# Mutating a nanobody against a winged helix protein

The target was a winged helix DNA-binding domain-containing protein from Actinomycetota.

Target sequence: MTTEPTGSSTGDAAEHHPRHTLDEVIHSPVRLSVVAALSGVEKADFKTLRDTIELSDPTLSKQLTVLEAAGYVEISKERSGRRARTWVRLTGAGRAALGAHLDALRAIADLRLPPTSPPGA

Starting nanobody, numbered sequentially along the chain: QVQLVESGGGLVQAGGSLRLSCAASGSDVGGGVMGWYRQAPGKQRELVAAIDSDGFTDYADSVKGRFTISRGNAKNTVYLQMNSLSVEDTAVYYCAATAPLTTDLDLGPEGYYYWGQGTQVTVSS

Folding the sequences together gives this model.
Amino acid sequence: MTTEPTGSSTGDAAEHHPRHTLDEVIHSPVRLSVVAALSGVEKADFKTLRDTIELSDPTLSKQLTVLEAAGYVEISKERSGRRARTWVRLTGAGRAALGAHLDALRAIADLRLPPTSPPGA
Amino acid sequence: QVQLVESGGGLVQAGGSLRLSCAASGSDVGGGVMGWYRQAPGKQRELVAAIDSDGFTDYADSVKGRFTISRGNAKNTVYLQMNSLSVEDTAVYYCAATAPLTTDLDLGPEGYYYWGQGTQVTVSS
Repeated sequence: MTTEPTGSSTGDAAEHHPRHTLDEVIHSPVRLSVVAALSGVEKADFKTLRDTIELSDPTLSKQLTVLEAAGYVEISKERSGRRARTWVRLTGAGRAALGAHLDALRAIADLRLPPTSPPGA
Repeated sequence: QVQLVESGGGLVQAGGSLRLSCAASGSDVGGGVMGWYRQAPGKQRELVAAIDSDGFTDYADSVKGRFTISRGNAKNTVYLQMNSLSVEDTAVYYCAATAPLTTDLDLGPEGYYYWGQGTQVTVSS
């Protein structure tokens, strides 16, 4: 669950603290896991994705709906006779958003406090 | 929060017909599989009929040719037309649904995550 109730400004330039460039759709343990898994393949079927990430059907379905609404995944059905398979692929926008999100996380981790100055140096 | 509500059960004489209805609310379960299960006293819950989002159906052998599952126009309603009823069809009938995006018609009951409270069908001789 991701919440942003505080007064973070979304209109400021990118030179502010790197947390302001995190993608709230991707900044979820489950959705990050989904997007990262998809980034390594052309597409994945629903069952393979579910089992790889260790989710229930309702949880994966809900998370994919959120990602689809953001434009980060495409969901398609392939039917062969009486059988159908749900395929999921990461879009170009999703790949770019993942990359930018990982860059922001790296920038957050790399920030260091300034050194403490000794008195009377 | 998905809710499934059945209606249409009741008492009917052998050879008669009933039509069960199930309305879903709170989620788009029409994007998955919906179906009907039944449970007679002392028996395990068993599949009666299932329908996927494209209208493909599967039926238990015991009801094939007598029962028909269908979807309403909005896809969040399913119906079970039951013809040529016999005493062996007496049971509580449950509407069930999978999560959206799942596609297998031949799932066991563990693949259905949402269940109605059931409606009694009693066939008298």

All structures and outcomes here came from computational predictions of the interface, not from measurements.

## Trial 1: Tyr114→Arg

Tyr114, in the binder's CDR3 loop, only grazed target Pro58. The predicted effect of arginine was negative. It found no steady partner, and binder Pro100 lost its hydrogen bond to target Ser61, so the tyrosine may have helped position the loop.

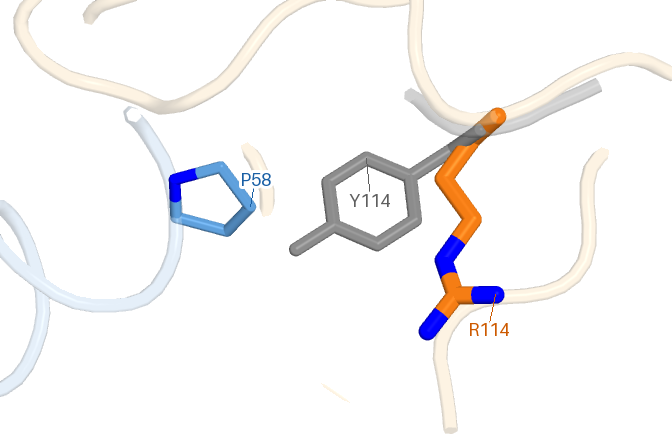
Tyr114→Arg beside target Pro58, with the old side chain gray, the new one orange and target residues blue. Throughout, dashed lines are the polar contacts of just the one model drawn; the discussion ignores those that don't recur across predictions.

## Trial 2: Asp52→Ile and Thr102→Arg

Asp52, in CDR2, formed a salt bridge with target Arg79, while Thr102, in CDR3, rested against target Phe46 and Asp57. The calculation disfavored the pair. Ile52 gave up the bridge, and Arg102 paired with Asp57 but sat near target Arg50. Either the lost attraction or the new repulsion could have been responsible.

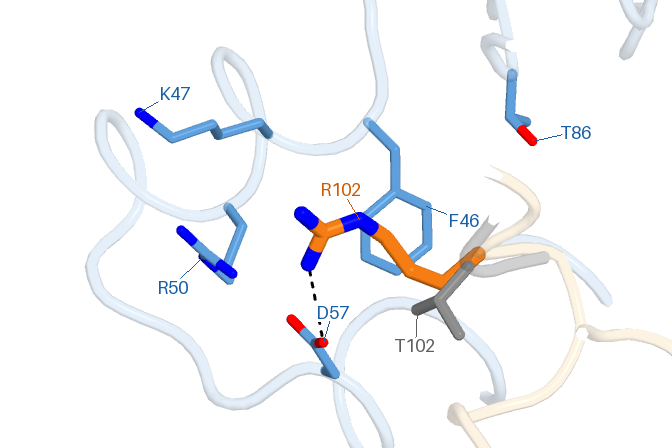
Thr102→Arg among target Phe46, Lys47, Arg50 and Asp57.

## Trial 3: Thr103→Ile and Tyr114→Glu

In CDR3, Thr103 touched target Ala84 and hydrogen-bonded to its backbone, and Tyr114 brushed target Pro58. The modelled interaction got weaker. Ile103 lay against target Lys77 and Ala84 without the hydrogen bond, and Glu114 made no lasting contact. Given trial 1, removing the tyrosine was a plausible cause, though neither mutation was isolated.

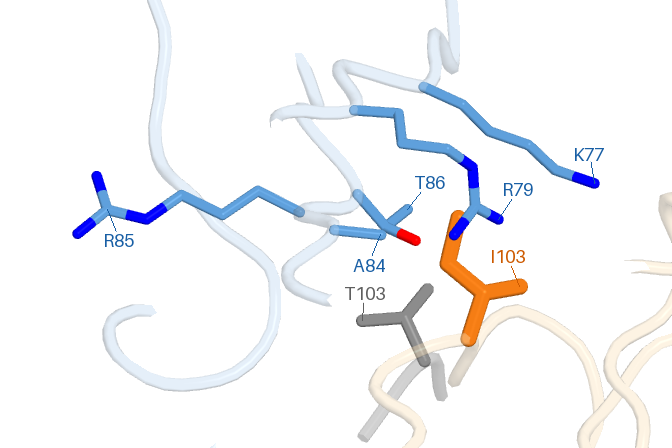
Thr103→Ile near target Lys77, Ala84 and Arg85.

## Trial 4: Phe56→Ser and Pro100→Tyr

Phe56, in CDR2, leaned on target Arg79 and Arg82, and the backbone of Pro100, in CDR3, hydrogen-bonded to target Ser61. This variant was a poorer predicted binder. Ser56 hydrogen-bonded to Arg79 but no longer reached Arg82, and Tyr100 lost the Ser61 bond. Both the aromatic surface and proline's rigidity may have mattered.

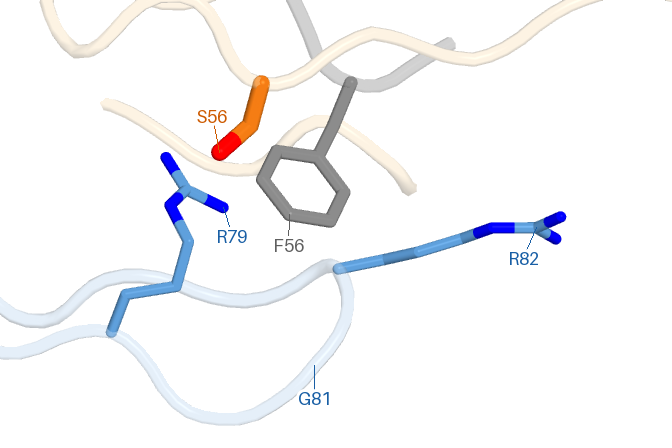
Phe56→Ser with target Arg79, Gly81 and Arg82.

## Trial 5: Phe56→Trp and Thr102→Leu

Larger hydrophobic side chains replaced Phe56, beside target Arg79 and Arg82, and Thr102, beside target Phe46 and Asp57. The predicted effect was roughly neutral, and the starting design remained the current lead. Leu102 additionally reached target Lys47, whereas Trp56 kept only Arg79. Gains and losses may have cancelled.

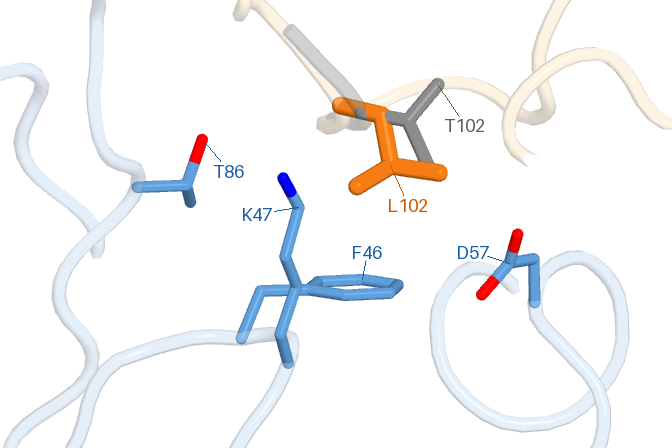
Thr102→Leu with target Phe46, Lys47 and Asp57.

## Trial 6: Thr102→Ile and Leu107→Glu

Thr102 sat against target Phe46 and Asp57, while Leu107, further along CDR3, had no steady partner. The modelled interaction got stronger, and this design became the current lead. Ile102 kept threonine's contacts, and Glu107 formed a salt bridge with target Lys47. A more hydrophobic neighbor for Phe46, the new charge pair, or both could explain the gain.

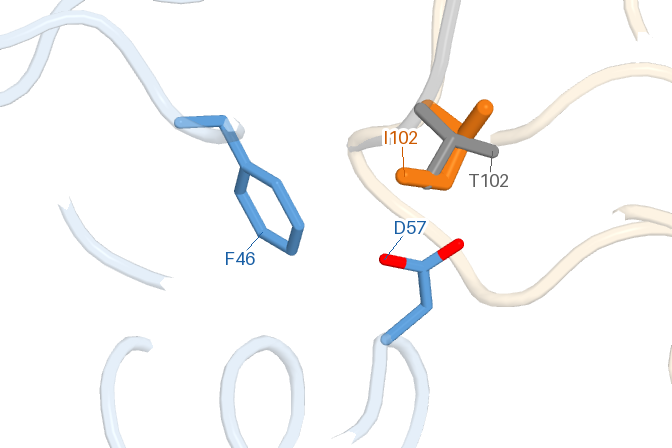
Thr102→Ile next to target Phe46 and Asp57.

## Trial 7: Leu105→Tyr and Glu107→Trp

Leu105, in CDR3, skimmed target Arg82 and Arg83, and Glu107 paired with target Lys47. These mutations were disfavored by the calculation. Tyr105 gained a backbone hydrogen bond with Arg83, but Trp107 merely brushed Arg82. The added bulk apparently did not make up for the lost salt bridge.

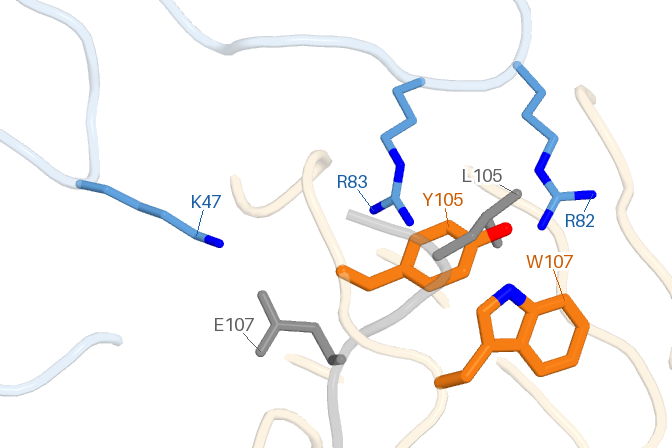
Leu105→Tyr and Glu107→Trp with target Lys47, Arg82 and Arg83.

## Trial 8: Pro100→Gly and Tyr113→Asn

Pro100 held its backbone bond to target Ser61, and Tyr113, late in CDR3, covered target Asp57 and Pro58. Together the mutations had a negative predicted effect. Asn113 kept both contacts and added a hydrogen bond to Asp57, but Gly100 lost the Ser61 bond. Flexible glycine may have loosened the loop.

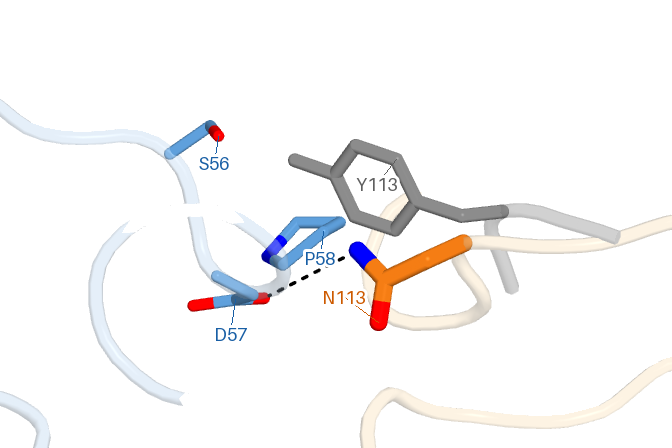
Tyr113→Asn near target Ser56, Asp57 and Pro58.

## Trial 9: Pro100→Gly

Here Pro100, the partner of target Ser61, was replaced alone. The result was a poorer predicted binder than the current lead. The Ser61 bond shifted to binder Leu101, and binder Thr103 lost its hold on target Ala84. Proline's ring restricts the backbone, so it probably helped hold its neighbors in place.

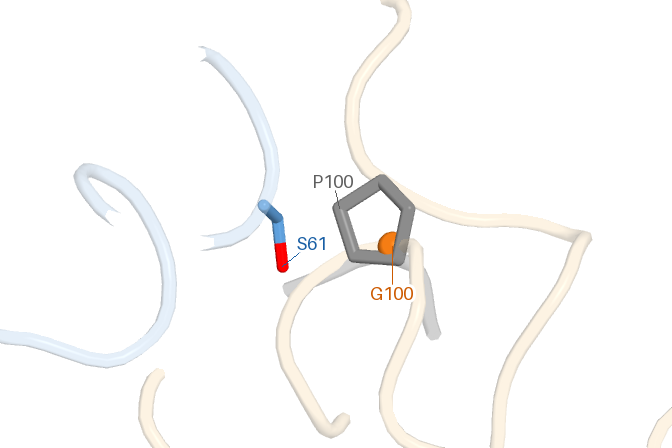
Pro100→Gly beside target Ser61.

## Trial 10: Thr103→Asp

In the current lead, Thr103 touched target Lys77 and Ala84 and hydrogen-bonded to the Ala84 backbone. The calculation favored aspartate, and it was carried forward. Asp103 formed salt bridges with target Lys77 and Arg79, while binder Asp104 gained one with target Arg83. Matching this basic patch likely outweighed the lost Ala84 contacts.

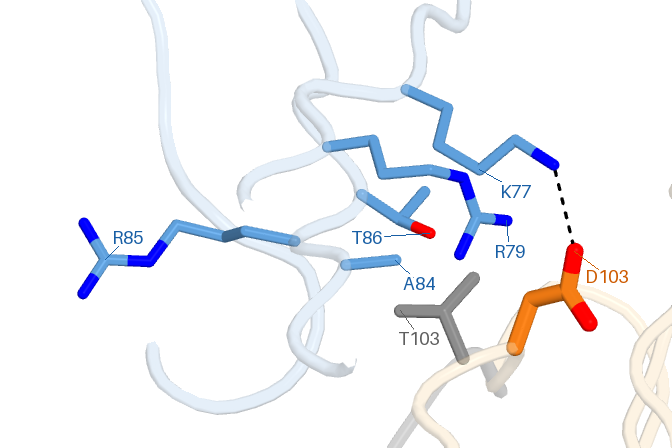
Thr103→Asp among target Lys77, Arg79 and Ala84.

## Trial 11: Asp58→Lys and Glu107→Thr

Both binder residues made salt bridges: Asp58, in CDR2, with target Arg82, and Glu107 with target Lys47. Replacing them weakened the modelled interaction. Both bridges disappeared, as did one between binder Asp106 and Arg82. A less acidic binder probably suited this positive surface less well.

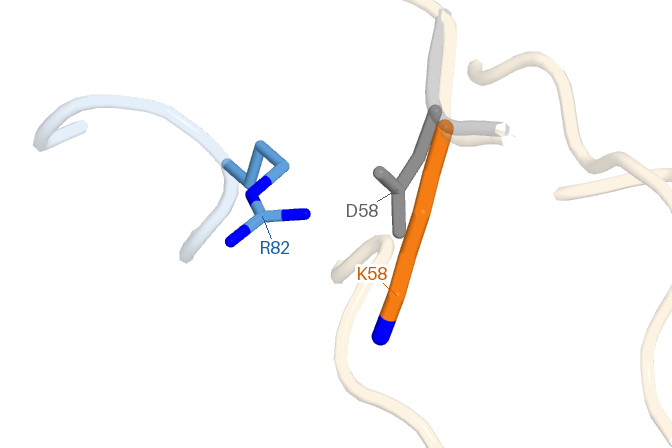
Asp58→Lys beside target Arg82.

## Trial 12: Asp103→Ile and Asp106→Thr

Asp103 bridged to target Lys77 and Arg79, while Asp106, also in CDR3, paired with target Arg82 and touched Arg83. The predicted effect was positive, and both mutations entered the current lead. Ile103 nestled against target Lys77, Ala84 and Arg85, Thr106 rested on Arg82, and binder Ile102 reached target Lys47.

Lysine and arginine have long hydrocarbon stems, so nonpolar contact may have compensated for the lost bridges. Ile103 had also appeared in the disfavored trial 3, with a different partner mutation and background, and its own contribution remained unresolved.

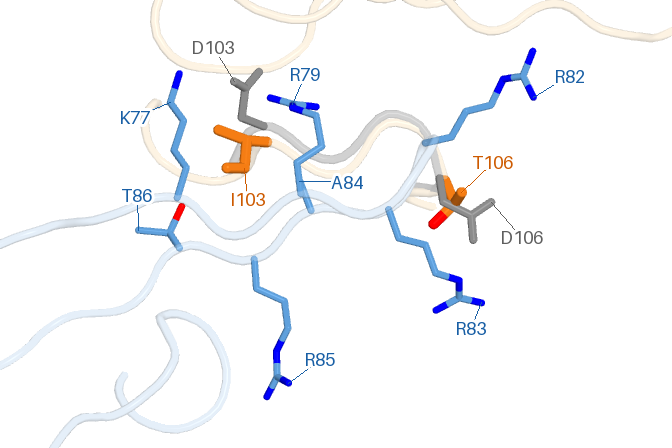
Asp103→Ile and Asp106→Thr with target Lys77, Arg79, Arg82, Arg83, Ala84 and Arg85.

## Trial 13: Ile102→Tyr and Tyr113→Val

Ile102 contacted target Phe46, Lys47 and Asp57, and Tyr113 now lay over target Ser56 and Pro58. The modelled interaction got much weaker. Tyr102 lost Asp57, Val113 lost Ser56, and binder Leu101 came away from target Ser61. The ring may have fitted poorly at 102 while valine was too short at 113.

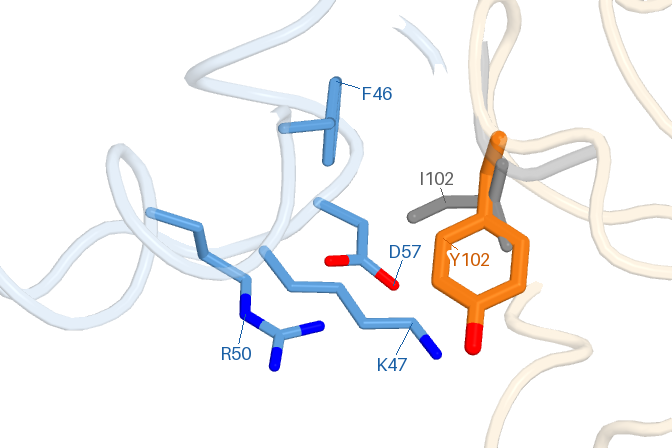
Ile102→Tyr among target Phe46, Lys47, Arg50 and Asp57.

## Trial 14: Glu107→Gln and Tyr113→Phe

Glu107 paired with target Lys47, and Tyr113 touched target Ser56 and Pro58. These conservative mutations made a poorer predicted binder. Neutral Gln107 had no steady contact, and Phe113 retained only Pro58. With shapes nearly preserved, the missing charge, the missing hydroxyl or both likely mattered.

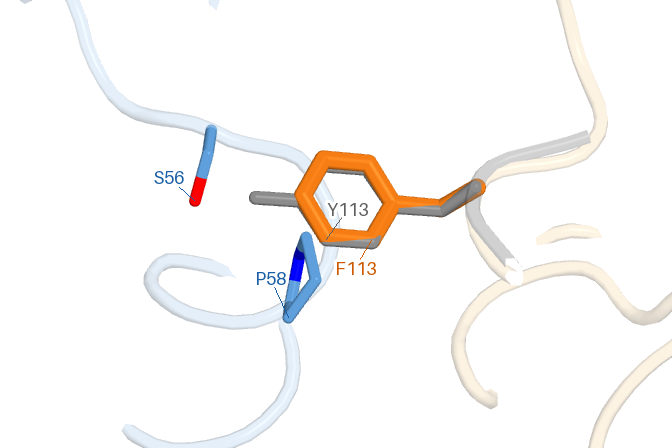
Tyr113→Phe with target Ser56 and Pro58.

## Trial 15: Ala99→Lys

Ala99, in CDR3, was tucked against target Asp57 and Pro58. The calculation strongly disfavored lysine. The complex could not be modelled reliably, so no contacts were available to explain the result. A long, charged side chain may simply not have fitted.

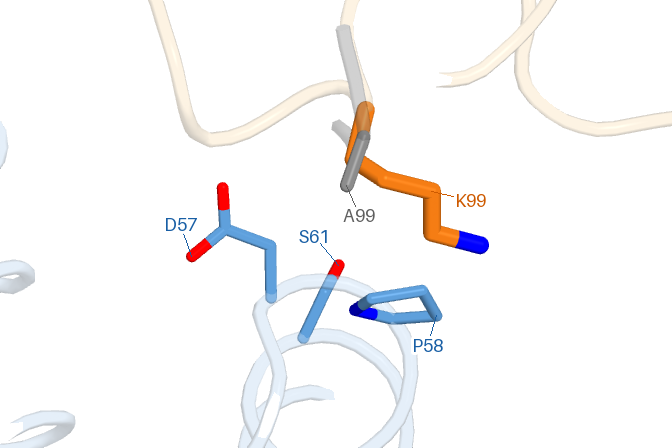
Ala99→Lys near target Asp57, Pro58 and Ser61.

## The final design

The best design came from trial 12 and was a far better predicted binder than the start, with a confidently modelled interface. Relative to the starting sequence, it carried Thr102→Ile, Thr103→Ile, Asp106→Thr and Leu107→Glu.

Final sequence: QVQLVESGGGLVQAGGSLRLSCAASGSDVGGGVMGWYRQAPGKQRELVAAIDSDGFTDYADSVKGRFTISRGNAKNTVYLQMNSLSVEDTAVYYCAATAPLIIDLTEGPEGYYYWGQGTQVTVSS

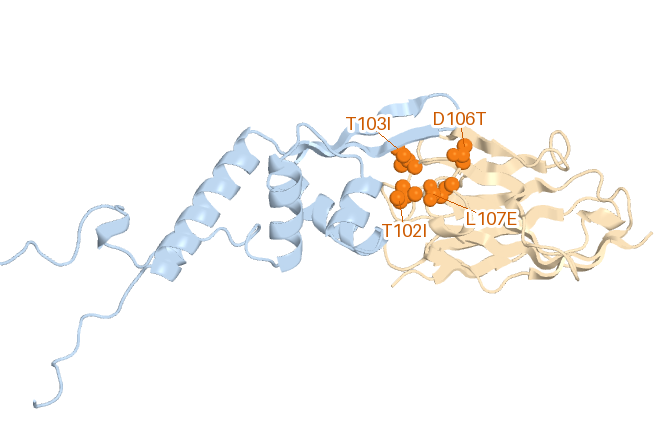
The final complex, with the target pale blue, the binder pale orange and side chains that differ from the start as orange spheres.

## What this target wants from a binder

The predictions favored a hydrophobic stretch of CDR3 with acidic residues around it. Binder Leu101, never mutated, sat among target Phe46, Ser61, Leu64, Ile75 and Thr86. Around it, the best design had small Ala99, rigid Pro100 and aliphatic Ile102. Binder position 103 accepted either aspartate or, alongside Thr106, isoleucine, and the latter combination was preferred.

Favored designs also met the target's basic residues with acids: binder Asp52 and Asp54 at the target's Lys77 and Arg79 patch, binder Asp58 at target Arg82, and binder Glu107 at target Lys47. They kept binder Phe56 against target Arg79, and binder Tyr113 and Tyr114 by target Pro58.

On the binder, single mutations argued against lysine at 99, glycine at 100 and arginine at 114. Less certainly, because the mutations came in pairs, the predictions also disfavored arginine or tyrosine at 102, replacing Tyr113, and removing the negative charge at 52, 58 or 107.